Designing a nanobody against Elongin-B

How can a binder cover exposed hydrocarbon while also satisfying the charges and backbone groups beside it? This site on mammalian Elongin-B posed that problem, with aromatic, aliphatic and charged side chains spread across its strands and neighbouring loops. The binder was a nanobody of 124 residues.

Target sequence: MDVFLMIRRHKATFFTDAKESSTVFELKCIVQGILKRAPEDQRLYEDDQLLDDSKTLGECGFTSQTARPQAPAIVGLAFQADDYILNLT

Starting nanobody: QVQLQESGGGLVQAGGSLRLSCAASEHTDIILLDGWFRQAPGKEREFVAAIIEGNGNTYYADSVKGRFTISRDNAKRTQYLQMSSLKPEDTAVYYCAAVAEDDEYDDDEYYQYWGQGTQVTVSS

Modelled complex:
């Protein structure tokens, strides 16, 4: 089952879908294809919680019933260097 | 500021077709997601279709899947909803909506720009 995601880093946003059975690491690979940053440089969040690479999106609470195009699930994205530049607006 | 305007609505017989258009004003924002919603009298507004700008992937409500097609012409800043095999149950005001990059999102509003709506009436 597909989940509809809004990936946000600061004000930068993109949308994608993924399988509910996909792992967080696999989502990072999708992000790599779009933003050209390696998964090991990425941190993905739901609210304030860092998502574990080995868990599925479904295990993180993203389901096809709640993550839909009319109400996407929001996934926060940071790069490892973002802590250095987070004070920039 | 993005302004959206629908057109193409009207009265059509069951089984007929219509194409709705949604033109966006000239703007500096990058549109990331286009959508269509509809609202029949006495009902809540419901999702119809969406298209992701970056990859072109499309999504449909189950009630319209196989009958409606969303598309976009970036050069014209216009998205379209091609409706076929129309049923009386499709009678509603149809709204286009959009999400733009760099906008502030409210807790409960994902689509930030909305058209004024166009009436589609399907007679039996």
């Amino acid at each position: 089952m597909d989940v509809f995601l809004m990936i946000r880093r600061h004000k930068a946003t993109f949308f994608t879908d993924a399988k509910e059975s996909s792992t967080v690491f696999e989502l990072k690979c999708i992000v790599q294809g779009i933003l050209k940053r390696a998964p090991e440089d990425q941190r993905l969040y739901e609210d304030d919680q860092l998502l574990d690479d080995s868990k599925t999106l479904g295990e993180c609470g993203f389901t096809s019933q709640t993550a839909r195009p009319q109400a996407p699930a929001i996934v926060g994205l940071a790069f490892q260097a973002d802590d250095y530049i987070l004070n920039l607006t | 500021q993005v302004q959206l305007q629908e057109s193409g609505g009207g009265l059509v017989q069951a089984g007929g077709s219509l194409r709705l258009s949604c033109a966006a004003s000239e703007h500096t924002d990058i549109i990331l997601l286009d959508g269509w919603f509809r609202q029949a009298p006495g009902k809540e507004r419901e999702f119809v279709a969406a298209i992701i700008e970056g990859n072109g992937n499309t999504y449909y409500a189950d009630s319209v899947k196989g009958r409606f097609t969303i598309s976009r012409d970036n050069a014209k800043r216009t998205q379209y909803l091609q409706m076929s095999s129309l049923k009386p149950e499709d009678t509603a005001v149809y709204y286009c909506a959009a999400v733009a990059e760099d906008d502030e999102y409210d807790d409960d509003e994902y689509y930030q720009y909305w058209g004024q709506g166009t009436q589609v009436t399907v007679s039996s």

Residues are numbered sequentially along each chain, not by an antibody convention, and all substitutions were in the binder. Every structure and effect on binding described here was a computed estimate, presumably reasonable but never measured.

At the outset, CDR1 and CDR2 lay against the target's Phe4 and Phe15, while framework Phe37 and Phe47 met the loop containing target Pro69 and Gln70. CDR3 reached that loop as well as target Met6, Arg8 and Phe15. Each design was built on the running best, initially this starting nanobody.

1. Ile30Tyr/Leu32Phe/Asn57Arg altered CDR1 and CDR2. Ile30 had no consistent contact, Leu32 rested on target Thr13 and Phe15, and Asn57 grazed target Asp17. In silico, affinity declined sharply relative to the running best. No reliable pose emerged. All three side chains had grown, so crowding was plausible, but no single substitution could be blamed.

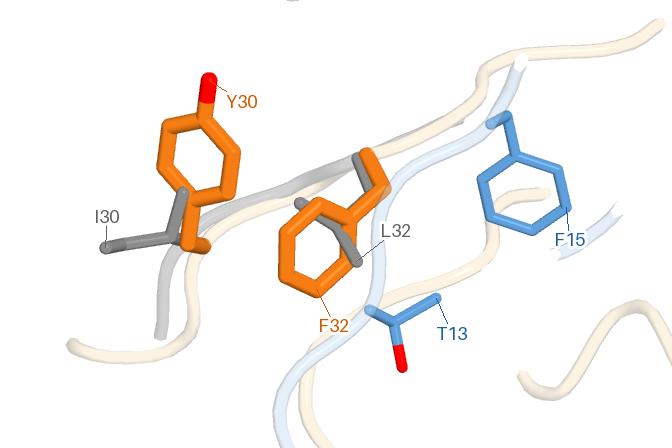
Leu32Phe and Ile30Tyr near target Thr13 and Phe15, with old side chains in gray, new ones in orange and target residues in blue. Throughout, dashed lines are the polar contacts of just the one model drawn; the description keeps to bonds found in a majority of the models.

2. Tyr105Met replaced a CDR3 ring that lay against target Met6 and Arg8. The prediction was a regression from the running best, and the binder's placement became uncertain. A flat ring can support both methionine and arginine side chains, which a flexible thioether may have done less well.

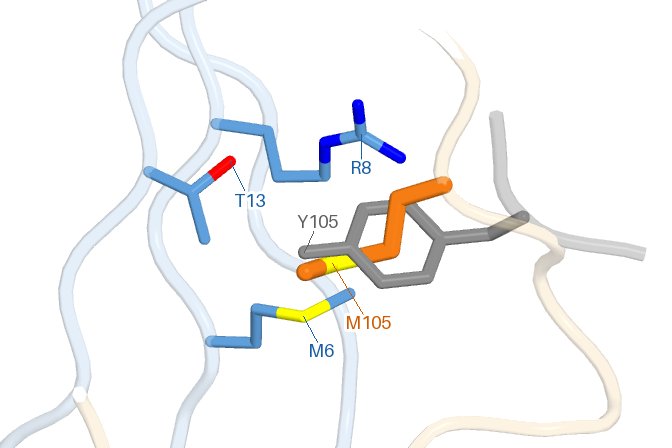
Tyr105Met with target Met6, Arg8 and Thr13.

3. Tyr105Gln/Tyr110Phe/Tyr111Arg changed three CDR3 tyrosines. Tyr105 contacted target Met6 and Arg8, Tyr110 contacted target Ala71 and Pro72, and Tyr111 hydrogen-bonded to the backbone of target Pro69. With these installed, the nanobody was expected to be a far inferior binder. It had no dependable pose, and the loss could not be divided among the substitutions.

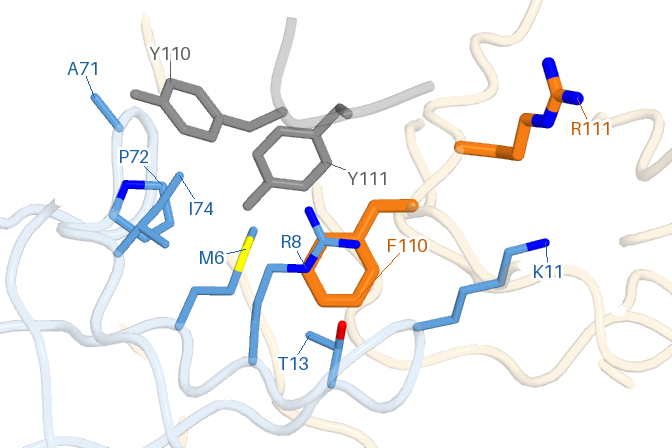
Tyr110Phe and Tyr111Arg overlaid on the earlier pose, with target residues including Met6, Ala71 and Pro72.

4. In Ala50Tyr/Ile52Phe/Asp102Leu, the old CDR2 residues were Ala50, just reaching target Pro69, and Ile52, seated on target Phe4 and Phe15. Asp102 in CDR3 brushed target Lys11. Predicted engagement with the target faded greatly, and no clear binding mode remained. Two new rings in CDR2 may have been too bulky, although neither was tested alone.

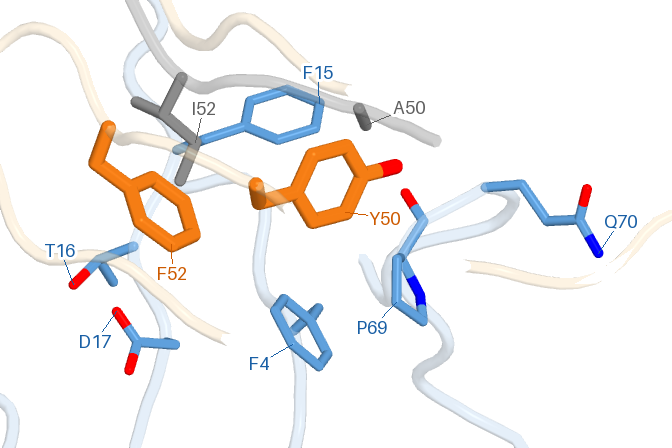
Ile52Phe and Ala50Tyr with target residues including Phe4, Phe15 and Pro69.

5. Asp102Tyr on its own exchanged the carboxylate that brushed target Lys11 for an aromatic ring. Engineered into the running best, it loosened modelled binding. The complex could not be placed with confidence, so contacts offered no explanation, though the ring may have suited the loop poorly.

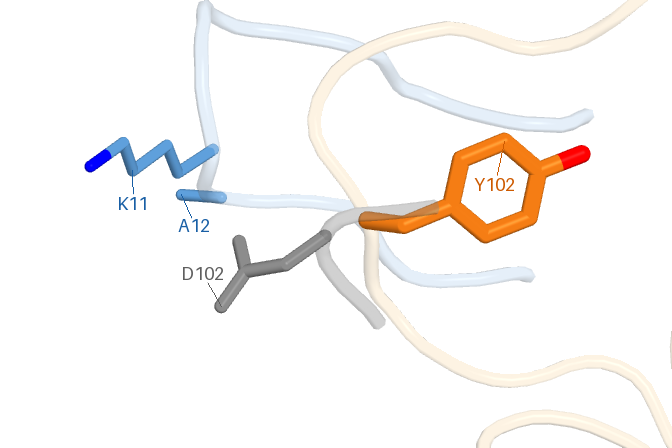
Asp102Tyr beside target Lys11 and Ala12.

6. Tyr111Arg isolated one substitution from design 3, at the residue that hydrogen-bonded to the backbone of target Pro69. The computed outcome was a strongly destabilized complex with no settled pose. Arginine can donate hydrogen bonds too, but its flexible, charged chain probably could not reproduce the geometry of a hydroxyl held on a rigid ring.

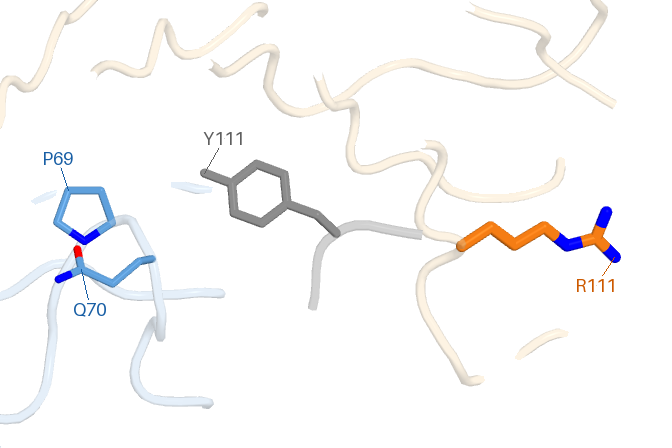
Tyr111Arg overlaid on the earlier pose, near target Pro69 and Gln70.

7. Leu32Trp put an indole where leucine had met target Thr13 and Phe15. In silico, affinity fell far below that of the running best. No trustworthy pose was found, suggesting limited room between CDR1 and the target strand.

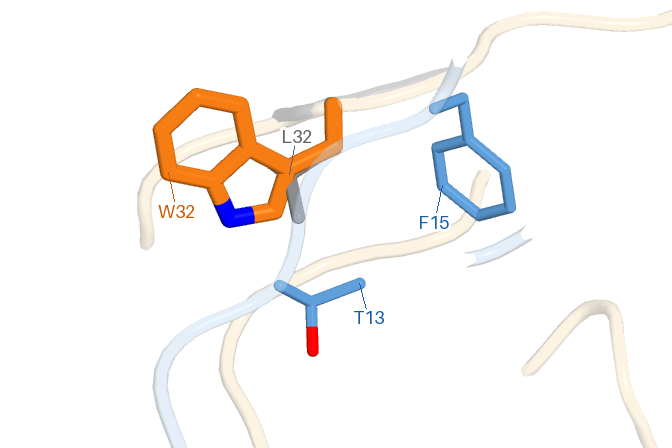
Leu32Trp overlaid on the earlier pose, with target Thr13 and Phe15.

8. Leu32Val shortened the same side chain over target Thr13 and Phe15. The prediction showed essentially no change from the running best. Valine kept the Phe15 contact and gave up Thr13, implying that nonpolar contact with the ring mattered more. Leu32 was retained.

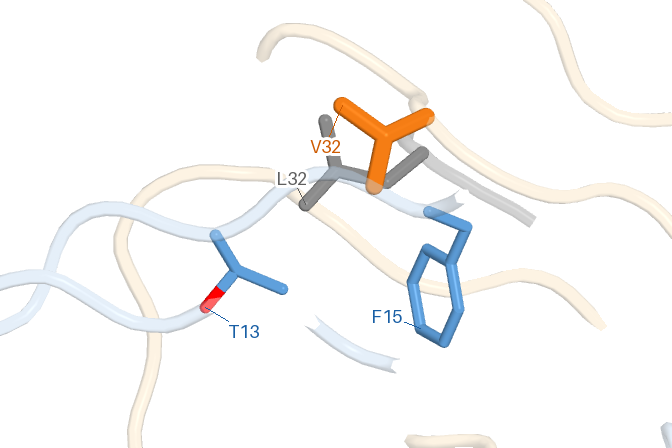
Leu32Val with target Thr13 and Phe15.

9. Asp102Ile placed a branched hydrocarbon at the CDR3 position that only skimmed target Lys11. With it installed, the nanobody was predicted to be a superior binder, and this design became the running best. Ile102 hydrogen-bonded to target Arg8 through its backbone. The side chain's role was therefore probably indirect: β-branching may have favored a useful loop shape that tyrosine had not.

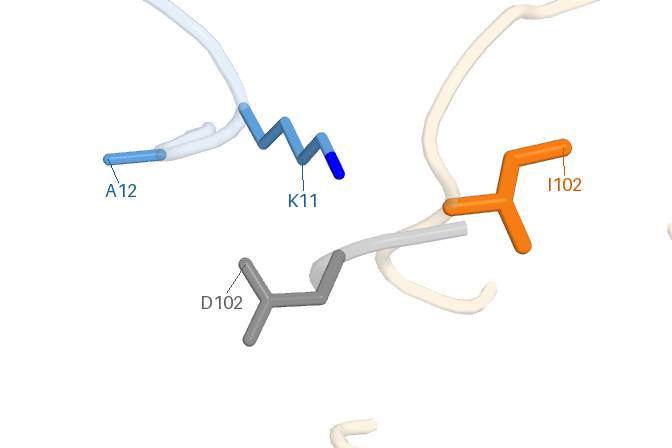
Asp102Ile beside target Lys11 and Ala12.

10. Glu101Asn shortened and neutralized a CDR3 residue that lay on target Thr13 and hydrogen-bonded to its backbone. Modelled engagement with the target weakened. Asn101 formed hydrogen bonds to target Arg8, Thr13 and the Lys11 backbone, but binder Asp103 stopped packing against Lys11, as did binder Tyr105 against Arg8. The new hydrogen bonds apparently did not repay the disturbance to their neighbours.

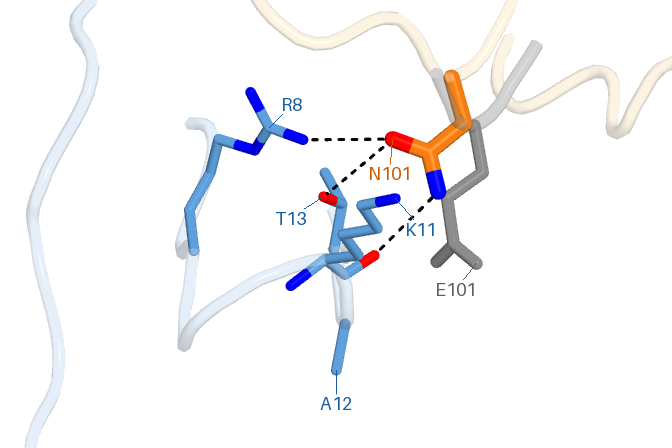
Glu101Asn with target Arg8, Lys11, Ala12 and Thr13.

11. Asp103Tyr/Tyr110Met/Tyr111Val also changed CDR3. Asp103 packed and formed a salt bridge with target Lys11, and its backbone hydrogen-bonded to target Arg8. Tyr110 covered target Ala71, Pro72 and Ile74, while Tyr111 touched target Gln70 and bonded to the Pro69 backbone. Together the substitutions greatly loosened predicted binding, leaving the pose unresolved. Neither the salt bridge nor the Tyr111 hydrogen bond was possible with the new side chains, and either loss could have contributed.

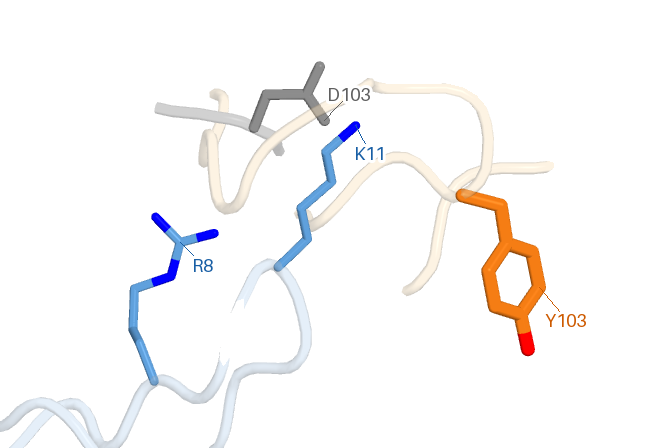
Asp103Tyr overlaid on the earlier pose, with target Arg8 and Lys11.

12. Leu32Thr introduced a hydroxyl where leucine contacted target Thr13 and Phe15. The calculated result was a much less stable complex. Thr32 still reached Phe15, and CDR2 gained contacts with target Thr16 and Asp17. However, binder Glu101 altered its bonding to Thr13, Ile102 lost its bond to Arg8, and Asp103 no longer packed on Lys11. Since the similarly shaped valine had been tolerated, albeit before Asp102Ile, polarity was the likely problem.

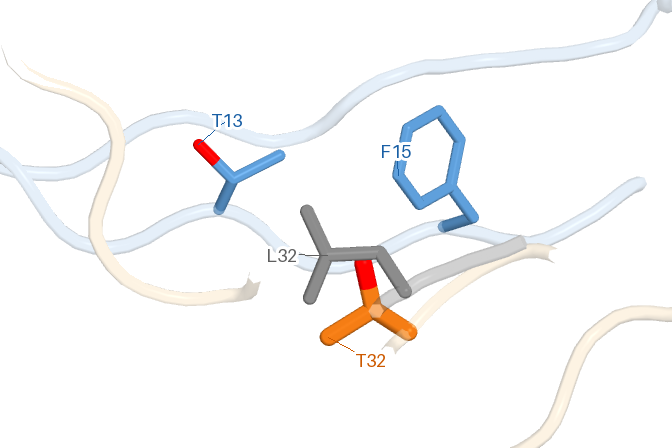
Leu32Thr with target Thr13 and Phe15.

13. Leu32Tyr set a phenol in place of the leucine on target Thr13 and Phe15. Computed affinity dropped steeply relative to the running best, and no credible pose was obtained. As with tryptophan, the ring was probably too large.

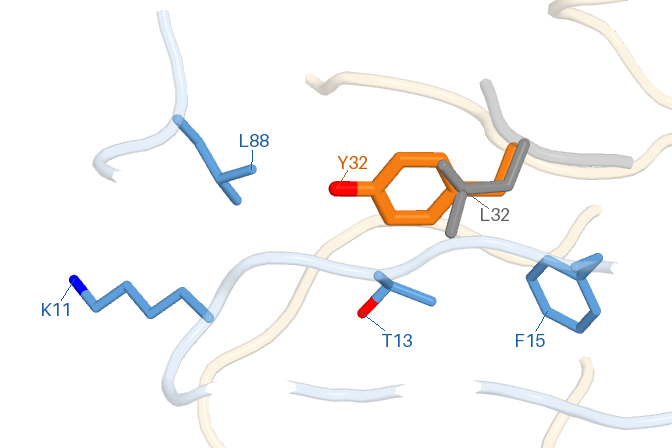
Leu32Tyr with target Lys11, Thr13, Phe15 and Leu88.

14. Ile52Val/Tyr59Trp/Tyr110Leu spanned CDR2 and CDR3. Ile52 sat on target Phe4 and Phe15, and Tyr110 on target Ala71, Pro72 and Ile74. Tyr59 touched target Phe4, Asp17 and Pro69, hydrogen-bonding to Asp17. The prediction was an improvement, and this design became the running best. Val52 kept both phenylalanine contacts, while Leu110 lay between target Met6 and Pro72. Trp59 lacked the hydrogen bond but extended its packing to target Asp2 and Val3. Broader coverage by the indole may have helped, although this design could not separate the three effects.

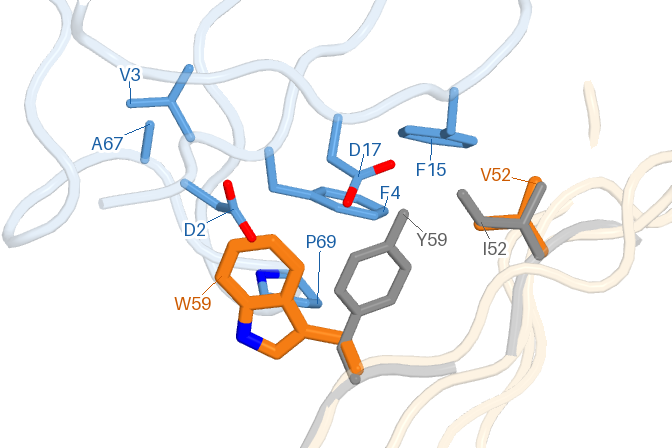
Tyr59Trp and Ile52Val with target residues including Asp2, Val3, Phe4, Phe15 and Asp17.

15. Tyr111Leu substituted an aliphatic side chain for the phenol bonded to the backbone of target Pro69. With it installed, the nanobody was expected to bind far more weakly, and its orientation was uncertain. Neither arginine's hydrogen-bond donors nor leucine's hydrophobicity had sufficed, which suggested that both ring and hydroxyl mattered.

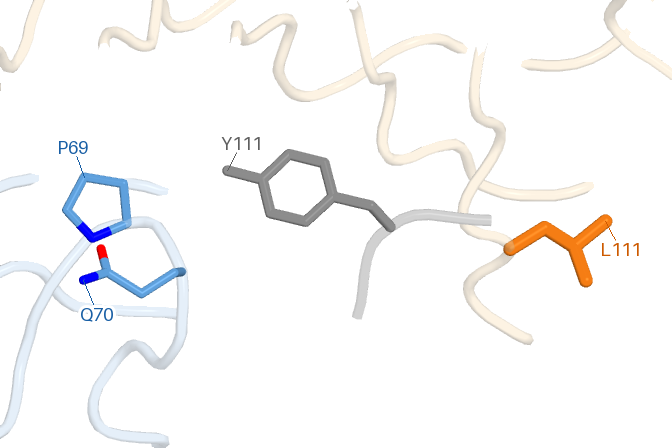
Tyr111Leu overlaid on the earlier pose, near target Pro69 and Gln70.

16. Ile102Phe/Tyr105Leu/Leu110Pro replaced three CDR3 residues. The Ile102 backbone bonded to target Arg8, Tyr105 lay on target Met6 and Arg8, and Leu110 on target Met6 and Pro72. Predicted engagement with the target diminished. Leu105 kept its partners and added target Thr13, but Phe102 and Pro110 made only glancing contacts. Binder Leu33 and Val52 left target Phe4, and Trp59 shifted from target Asp2 toward Phe15, Thr16 and Asp17. The altered loop may have displaced the whole binding face.

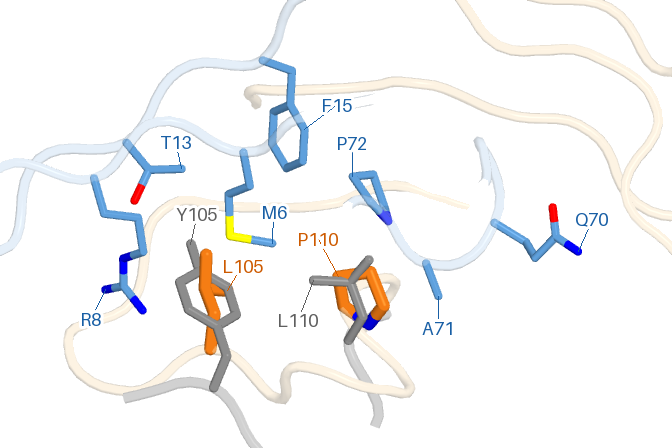
Leu110Pro and Tyr105Leu with target residues including Met6, Arg8, Thr13 and Pro72.

17. In Asn57Arg/Trp59Tyr/Glu101Leu, Asn57 had been hydrogen-bonded to target Asp17 and Glu101 to the backbone of target Thr13. Trp59 had covered target Asp2, Val3, Phe4, Asp17 and Pro69. Engineered into the running best, the combination severely loosened modelled binding and gave no convincing pose. Any charge attraction between Arg57 and Asp17 was apparently not enough, but the individual effects remained unknown.

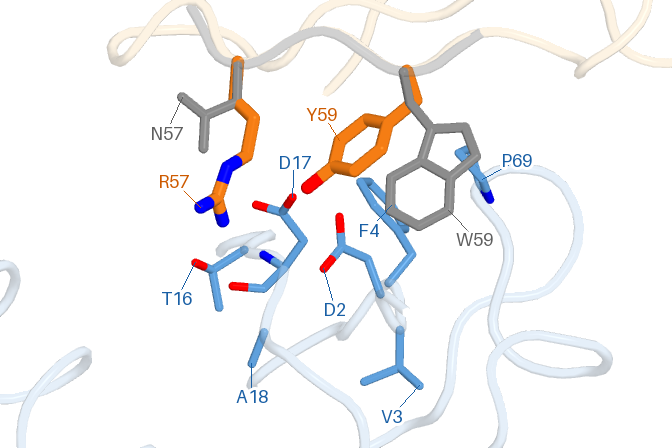
Trp59Tyr and Asn57Arg overlaid on the earlier pose, with target residues including Asp2, Phe4, Asp17 and Pro69.

18. Leu110Tyr restored the original residue where leucine touched target Met6 and Pro72. The predicted outcome was a destabilized complex. Tyr110 kept both contacts and added a hydrogen bond to the Pro72 backbone. Yet binder Leu33 and Val52 again left target Phe4, and Trp59 shifted as in design 16. This reversal supported a contribution from Leu110 in design 14, perhaps because leucine let the rest of the binder sit properly.

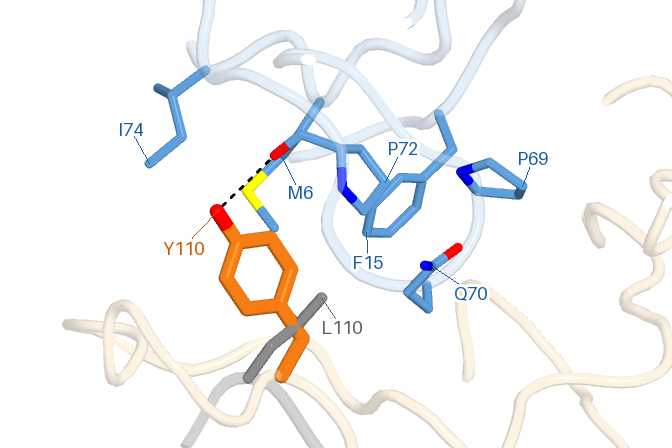
Leu110Tyr with target residues including Met6, Pro72 and Ile74.

19. Val99Ile added one carbon to a CDR3 side chain resting on target Phe15. In silico, affinity declined greatly relative to the running best. Ile99 still touched Phe15, and binder Tyr111 gained contact with target Gln70, but Val52 lost target Phe4 and Trp59 lost target Asp2 and Val3. The extra bulk may have levered CDR2 away from the target's first strand.

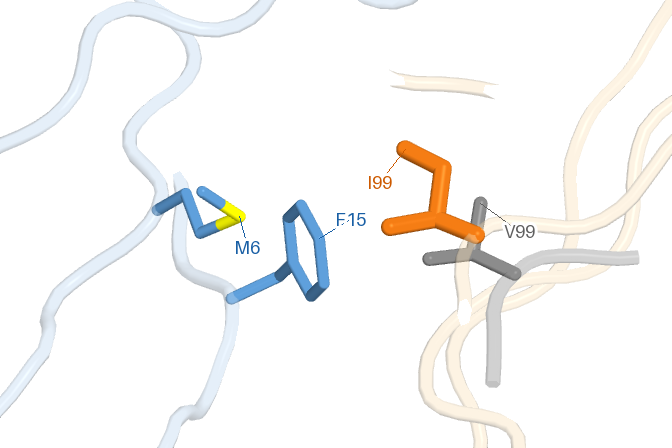
Val99Ile with target Met6 and Phe15.

The best overall was design 14, carrying Ile52Val/Tyr59Trp/Asp102Ile/Tyr110Leu. It was predicted to bind far better than the starting nanobody, although its modelled interface was only moderately certain.

Final nanobody: QVQLQESGGGLVQAGGSLRLSCAASEHTDIILLDGWFRQAPGKEREFVAAIVEGNGNTWYADSVKGRFTISRDNAKRTQYLQMSSLKPEDTAVYYCAAVAEIDEYDDDELYQYWGQGTQVTVSS

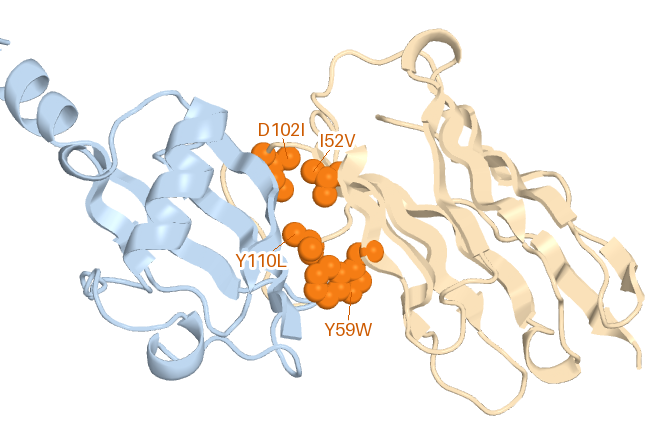
The final complex, with the target in pale blue, the binder in pale orange and side chains that differ from the start as orange spheres.

The predictions favored compact aliphatic side chains over the target's Phe4 and Phe15, supplied by binder Leu32, Leu33, Val52 and Val99. Beside them, Trp59 spread across the target's first strand, though its benefit was never isolated. Framework Phe37 and Phe47, which were not varied, covered the target loop at Pro69 and Gln70. In CDR3, the preferred residues were tyrosine at 105 against target Met6 and Arg8, leucine at 110 between target Met6 and Pro72, and tyrosine at 111 to reach the target's Pro69 backbone.

At the polar margins, the favored design paired Asn57 with target Asp17, Glu101 with the target's Thr13 backbone, and Asp103 with target Lys11, while isoleucine at 102 accompanied a backbone bond to target Arg8. The predictions argued against rings or a hydroxyl at binder position 32, extra bulk at 99, replacing Tyr111, and gaining a local hydrogen bond at the expense of packing elsewhere.